# Nanobody variants against holo-ACP synthase

The target was holo-ACP synthase from Eubacteriales, possibly a single domain of it.

Target sequence: METLDRRFLQTEDPFYQMTYTEEEQLQGACSNDPSAYFCLRFAGKEAVFKALNTSPDTVRRWNQIEILNRATGAPLVNLYGDVKNAAARAGIKNIHLSLSYDKEYAVAFCVTSE

Starting nanobody, numbered sequentially along the chain: QVQLVEYGGGSVQAGGYLRLSCVASGSTSRIVGTGWYRQAPGKERELVASIFSAGGTYYADSVKGRFTISRDNAKNTVYLQMNSLKPEDTAVYYCAALRLGRSFTRYWGQGTQVTVSS

Structure prediction before any mutation:
Amino acid sequence: METLDRRFLQTEDPFYQMTYTEEEQLQGACSNDPSAYFCLRFAGKEAVFKALNTSPDTVRRWNQIEILNRATGAPLVNLYGDVKNAAARAGIKNIHLSLSYDKEYAVAFCVTSE
Amino acid sequence: QVQLVEYGGGSVQAGGYLRLSCVASGSTSRIVGTGWYRQAPGKERELVASIFSAGGTYYADSVKGRFTISRDNAKNTVYLQMNSLKPEDTAVYYCAALRLGRSFTRYWGQGTQVTVSS
Repeated sequence: METLDRRFLQTEDPFYQMTYTEEEQLQGACSNDPSAYFCLRFAGKEAVFKALNTSPDTVRRWNQIEILNRATGAPLVNLYGDVKNAAARAGIKNIHLSLSYDKEYAVAFCVTSE
Repeated sequence: QVQLVEYGGGSVQAGGYLRLSCVASGSTSRIVGTGWYRQAPGKERELVASIFSAGGTYYADSVKGRFTISRDNAKNTVYLQMNSLKPEDTAVYYCAALRLGRSFTRYWGQGTQVTVSS
């Protein structure tokens, strides 16, 4: 059994390359806890996808949902490709994301507005 | 604690087909993706196809258009349909599941041999 620590975070893993943008990978590698960073962003991407309320086929690569930190530390959500187009078709103009981490779970909550 | 068991490997002639199954048991509720990897003798293990909990799929360029990954959530089973098989597809095929907890944990099956003769 392998954990998400150093082995999973290797940049050569196709799952890693498909799931996180270059900027997310850079921020994660420089964070105090890369494992928590990447887990929180994955949970965040799931929450954003659910809040967009679109077809499962819309998100073919999770790196079309990018979650970075603002200077304030707050999450910044950027959308690309098919996901960006789906959000535009749904009239979504604002995405609000909250990330937290407890003992066992990375937890994310997302709401959208027009 | 996720256990994965692969089924469906075997020997076929080039141009043939096989369907692999990966059955998951244990703590499966937070599996966020399942993938098929393969490893030919003397080569590194490589990702062939993945399916995410949200339905998105990935295929390596070498198998795109020939292989199809799919999922039956009721049976906790992921399938890899392999059509138009070529000798270079010969490898041990491994199922891997990625579970999201406090960290990502990857679980592997035992592997199943696929042999494609010319």

All structures and binding outcomes here were computed, and none was measured experimentally.

1. F104Y, in CDR3, was predicted to bind more weakly than the starting design. The binder's Phe104 had rested against target Phe38, Cys39 and Phe42, whereas the tyrosine variant could not be placed reliably. This nonpolar patch may have had no room or partner for a hydroxyl group.

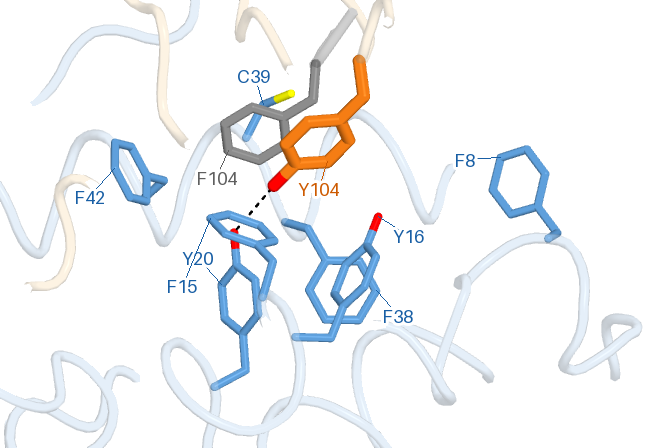
F104Y near target Phe38, Cys39 and Phe42, with the old side chain gray, the new one orange and target residues blue. Here and below, any dashes link polar atoms that lie close in one sampled model; some don't hold up in repeat predictions, and the text doesn't count them.

2. With F104S, predicted affinity fell, and the binding position was again uncertain. Serine is small and polar, so it probably could not replace the ring's contacts with the same three target residues. The starting sequence remained the working design.

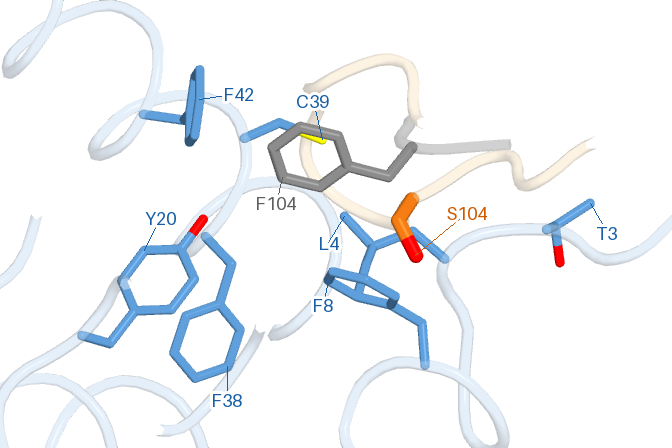
F104S laid onto the earlier design's pose, near target Phe38, Cys39 and Phe42.

3. The CDR3 pair L98I/S103Q was inferior by the score. The binder's Leu98 had contacted target Phe15, while Ser103 only grazed target Leu4, Ser35, Cys39 and Tyr101. No dependable arrangement emerged, and the effects of branching at 98 and added length at 103 could not be separated.

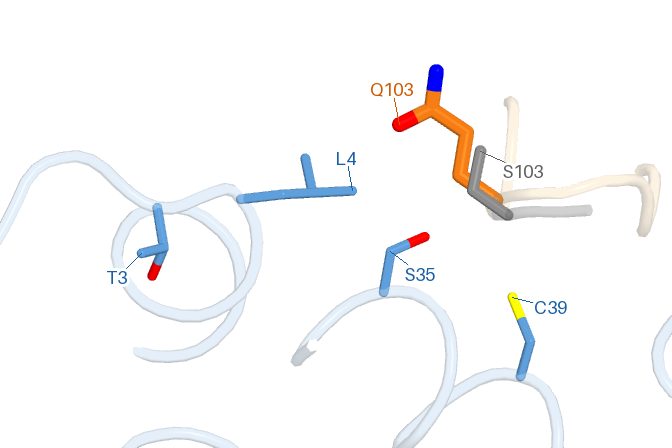
S103Q near target Thr3, Leu4, Ser35 and Cys39.

4. The modelled interface deteriorated with R30G/F52N. Arg30 in CDR1 had made no consistent contact, but Phe52 in CDR2 had lain against target Phe15 and Trp62. Loss of that aromatic surface was a plausible cause, although the mutations came together and the variant's placement was unclear.

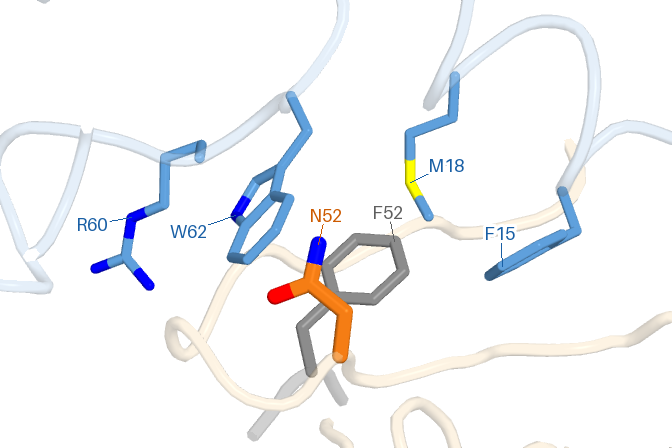
F52N near target Phe15, Met18, Arg60 and Trp62.

5. A54L, in CDR2, raised predicted affinity and became the working design. Ala54 had touched target Phe49 and Trp62; Leu54 met Glu46 and Trp62, and its backbone hydrogen-bonded to Trp62. The binder's Tyr58, Leu100 and Phe104 gained contacts with target Pro14, Phe42 and Phe15, respectively, while its Phe52 lost Trp62. The larger side chain appeared to fill space and reseat the neighboring loops.

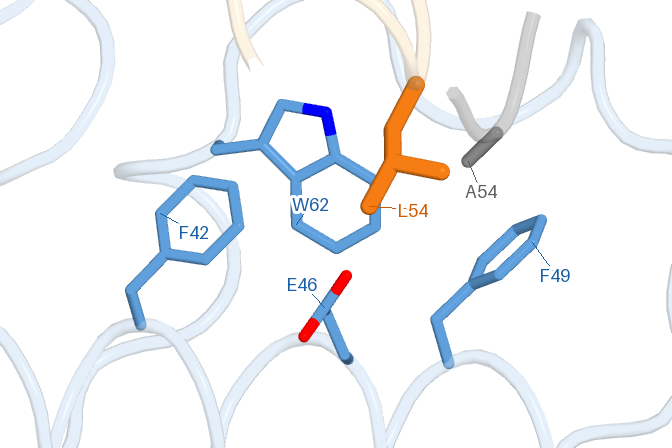
A54L near target Phe42, Glu46, Phe49 and Trp62.

6. G56S/L98F was far inferior to the working design by the score. Gly56 in CDR2 had brushed target Val59 and Arg60, and Leu98 had contacted target Phe15. Either enlargement could have crowded the interface, but the model gave no trustworthy complex in which to check.

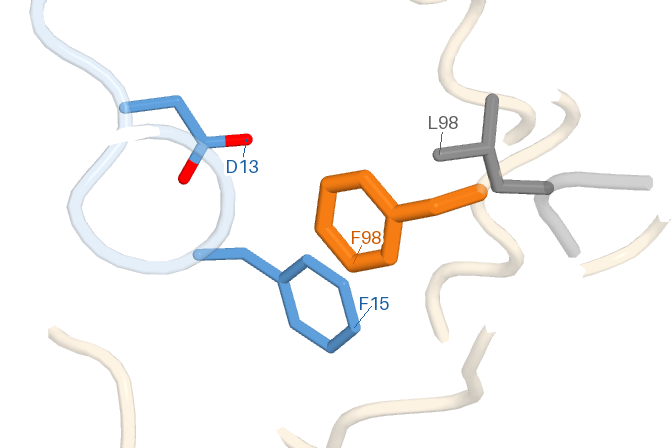
L98F near target Asp13 and Phe15.

7. L54Y/R102D was predicted to bind more tightly, and both mutations were carried forward. Tyr54 gave up leucine's Glu46 contact and backbone bond to Trp62, but lay against target Phe42, Arg60, Arg61 and Trp62 and hydrogen-bonded to Thr19 and the Met18 backbone. In CDR3, Asp102 kept only a contact with target Glu104, losing arginine's hydrogen bonds to target Tyr101 and Lys103. The binder's Arg106 gained target Phe8 as its Phe104 lost it. Tyrosine, combining a broad ring with a polar tip, seemed the likelier source of the gain, though it was not tested alone.

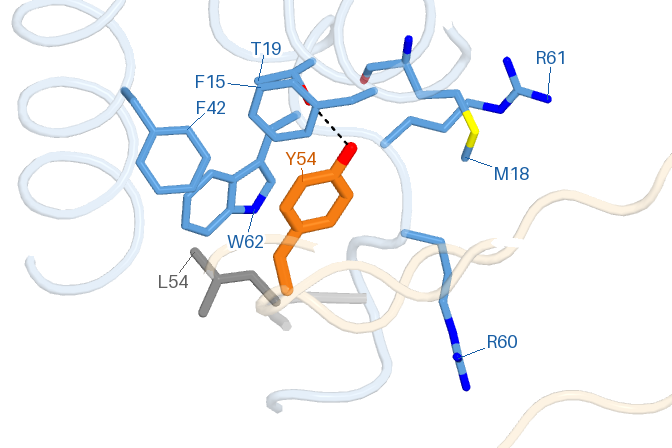
L54Y near target Met18, Thr19, Phe42, Arg60, Arg61 and Trp62.

8. Predicted affinity fell with Y54Q/L100Y. Gln54 retained only target Trp62 from tyrosine's network. In CDR3, Tyr100 exchanged leucine's contact with target Cys39 for one with Phe42 and a hydrogen bond to Glu46, and the binder's Arg30 reached target Tyr105. These additions apparently did not offset the losses at 54.

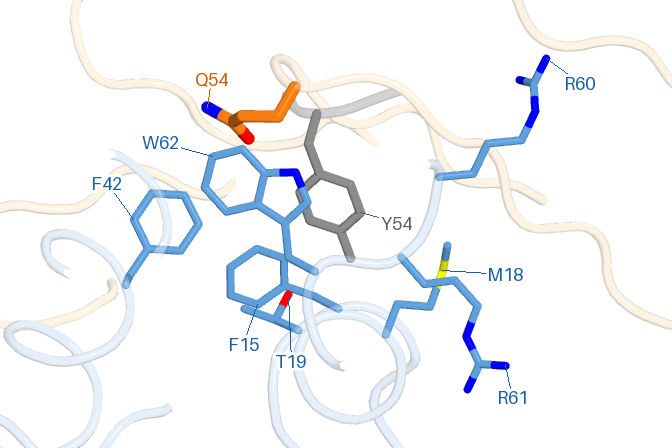
Y54Q near target Met18, Thr19, Phe42 and Trp62.

9. The modelled interface deteriorated sharply with Y54L/Y58M, which left the binder's position unresolved. Both CDR2 rings were removed: Tyr54, with its two hydrogen bonds, and Tyr58, which had covered target Pro14. Leucine at 54 had been accommodated earlier, suggesting a contribution from Y58M or from the combination with Asp102.

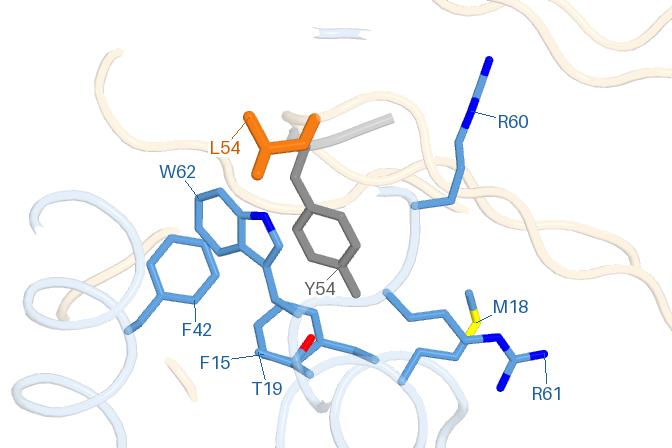
Y54L laid onto the earlier design's pose, near target Met18, Thr19 and Trp62.

10. Y54N/Y107K was predicted to bind much more weakly. The binder adopted a different pose, in which Asn54 touched target Trp62 and hydrogen-bonded to the Val59 backbone, probably being too short to span tyrosine's site. In CDR3, Tyr107 had contacted target Met1, whereas Lys107 found no lasting partner.

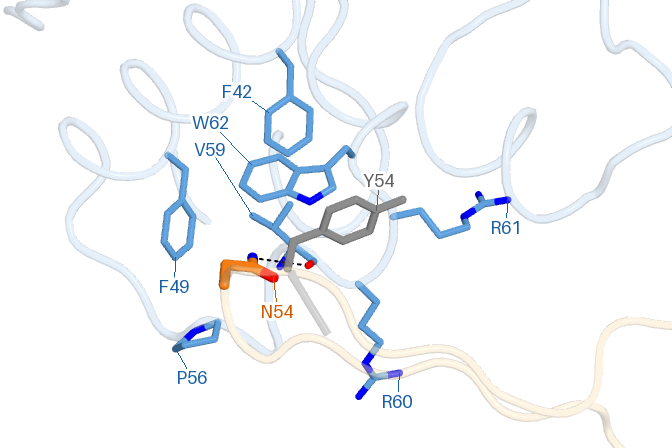
Y54N near target Val59, Arg60, Arg61 and Trp62.

11. S53D/Y58R lowered predicted affinity greatly. Ser53 in CDR2 had lightly touched target Phe42, and Tyr58 had rested on target Pro14. Placing charges beside these nonpolar residues may have been costly, but the variant's orientation was too uncertain to assign a cause.

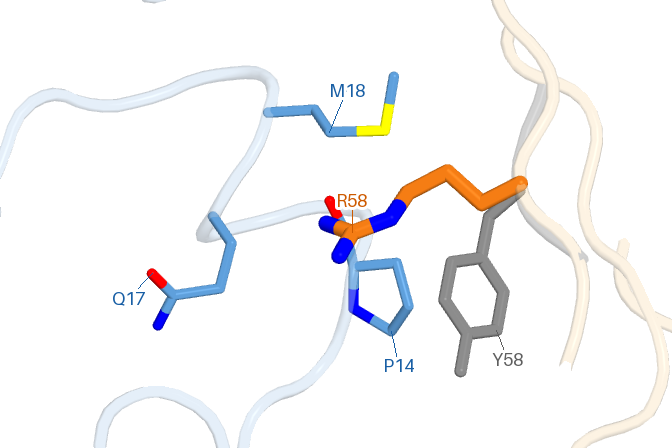
Y58R laid onto the earlier design's pose, near target Pro14, Gln17 and Met18.

12. L98F/F104L proved far inferior by the score and yielded no reliable complex. In the working design, Phe104 contacted target Leu4, Phe15, Tyr16, Phe38, Cys39 and Phe42, and formed a backbone hydrogen bond with Leu4. Leucine might have filled this aromatic pocket poorly, although L98F, beside target Phe15, had also featured in an earlier steep decline.

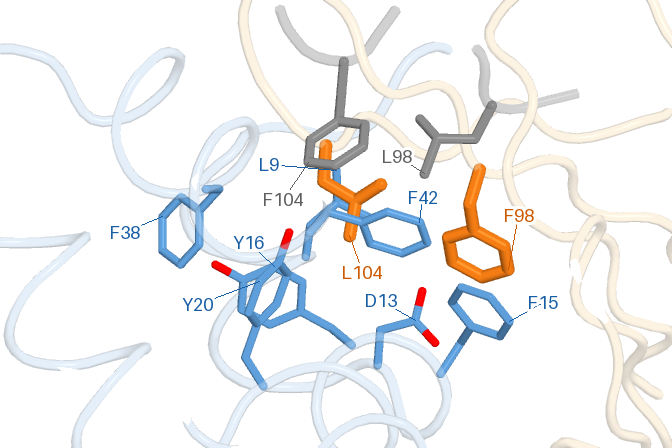
F104L and L98F near target Phe15, Tyr16, Phe38 and Phe42.

13. With Y54P/L100G, the modelled interface deteriorated severely and the binder had no well-defined position. Proline could not supply Tyr54's hydrogen bonds and may have distorted CDR2. Glycine removed the side chain that had met target Cys39 and may have loosened CDR3.

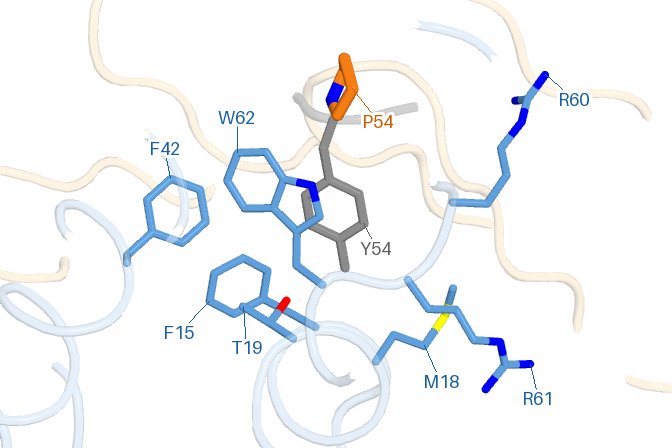
Y54P laid onto the earlier design's pose, near target Met18, Thr19 and Trp62.

14. G55Y, in CDR2, was predicted to bind more weakly. Gly55 had only skimmed target Arg60, whereas Tyr55 contacted Met18, Arg60, Arg61 and Trp62 and hydrogen-bonded to Thr19. However, the binder's Tyr54 lost its bonds to Met18 and Thr19 and its Arg60 contact, bonding to target Glu46 instead. The two tyrosines apparently competed for one site, so the new contacts largely replaced existing ones.

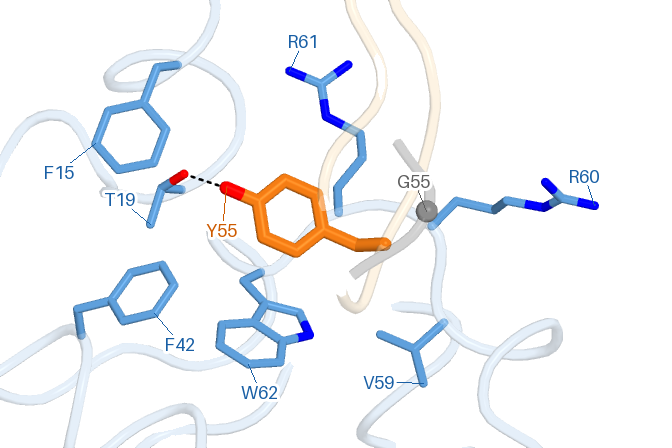
G55Y near target Thr19, Arg60, Arg61 and Trp62.

15. F52N alone caused a large fall in predicted affinity. The binder's Phe52 had covered target Pro14, Phe15 and Met18, and without it the binder could not be located with certainty. This isolated a mutation previously paired with R30G and suggested that a small amide could not serve this hydrophobic surface.

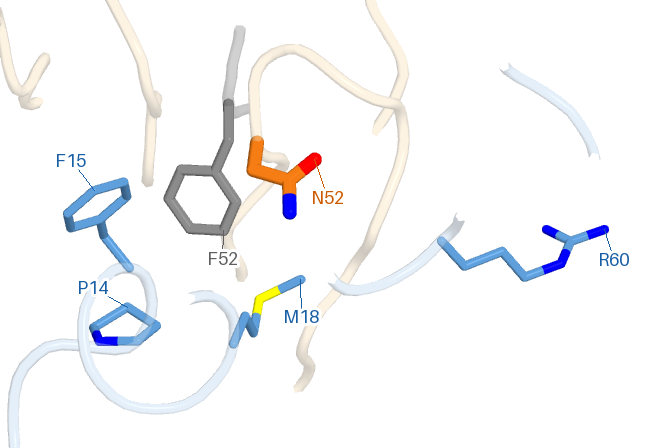
F52N near target Pro14, Phe15, Met18 and Arg60.

16. D102R/Y107L was superior by the score and became the working design. Where the binder's Asp102 had touched only target Glu104, the restored arginine contacted target Tyr101, Lys103 and Glu104. It hydrogen-bonded to the backbone of target Asp102 and paired backbone to backbone with Glu104. Leu107 met target Glu2 in place of Met1, while the Tyr54 bond to target Met18 and the Arg106 contact with target Phe8 were lost. A long, positive side chain plausibly suited this acidic loop, but Y107L may have contributed.

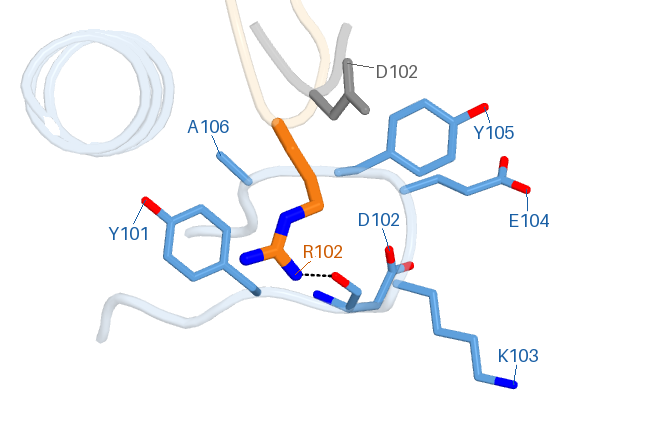
D102R near target Tyr101, Asp102, Lys103 and Glu104.

17. Y58R/L107I was predicted to bind far more weakly. Arg58 kept the contact with target Pro14 and added a hydrogen bond to Gln17, while Ile107 lost target Glu2 and just reached Met1. The binder's Arg102 traded its backbone bond with target Glu104 for one with Tyr101. These modest shifts did not explain the size of the decline.

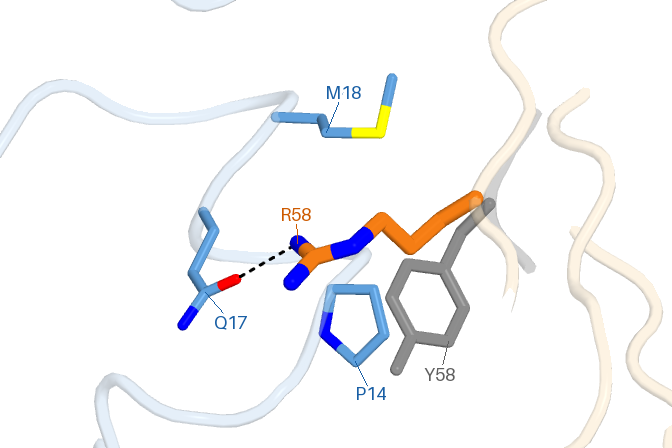
Y58R near target Pro14, Gln17 and Met18.

18. The modelled interface improved with G33D/L98A, and both mutations were kept. Gly33 in CDR1 had lacked a stable contact, whereas Asp33 formed a salt bridge with target Arg7 and touched Phe15. Ala98 gave up leucine's contacts with target Asp5 and Phe15, only grazing Asp5 and Arg7. The binder's Tyr54 regained its bond to target Met18, and Ser103 settled against target Ser35. Shrinking residue 98 may have made room for the aspartate, but neither mutation was tested alone.

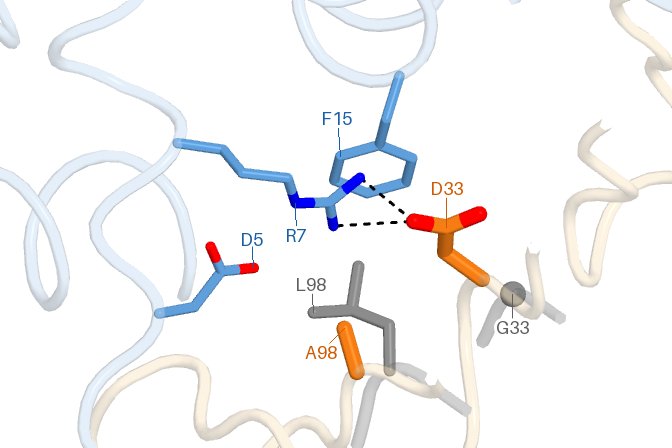
L98A and G33D near target Asp5, Arg7 and Phe15.

This last variant was the best overall. It differed from the start by G33D/A54Y/L98A/Y107L, was predicted to bind far more tightly, and had a confidently modelled interface.

Final sequence: QVQLVEYGGGSVQAGGYLRLSCVASGSTSRIVDTGWYRQAPGKERELVASIFSYGGTYYADSVKGRFTISRDNAKNTVYLQMNSLKPEDTAVYYCAAARLGRSFTRLWGQGTQVTVSS

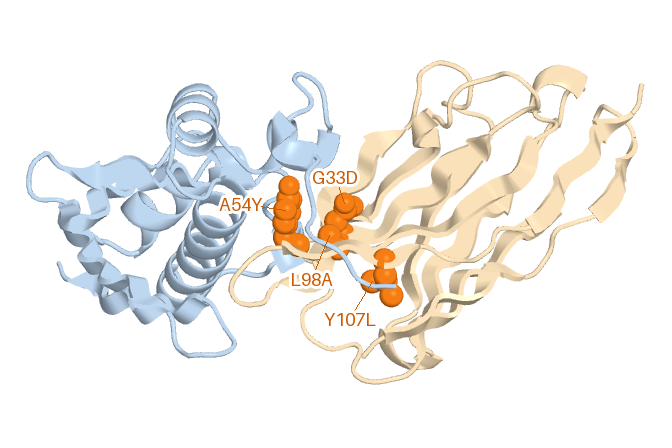
The final complex, with the target pale blue, the binder pale orange and side chains differing from the start as orange spheres.

For this target, the predictions favored an aromatic core at three binder positions. Phe104 occupied the pocket formed by target Phe15, Phe38, Cys39 and Phe42, and Phe52 covered target Phe15 and Met18; each had direct support from single mutations. Tyr54 set its ring against target Phe42, Arg60, Arg61 and Trp62 while hydrogen-bonding to Met18 and Thr19. Tyr58 over target Pro14 and Leu100 against target Cys39 and Phe42 extended this core.

Around it, the predictions favored complementary charge, on evidence from paired mutations: an acid at binder position 33 facing target Arg7, accompanied by a small residue at 98, and arginine at binder position 102 along the target's Tyr101–Glu104 loop, accompanied by leucine at 107. In the final model, the binder's Arg30 and Arg99 also formed salt bridges with target Glu46 and Glu2, respectively, and CDR3 made backbone hydrogen bonds with target Thr3, Asp5 and Ala106.

The predictions disfavored tyrosine or serine at binder position 104, asparagine at 52, and a second tyrosine at 55 beside Tyr54. Less certainly, because other mutations accompanied them, they also disfavored phenylalanine at 98 and replacement of Tyr54 or Tyr58 with nonaromatic residues.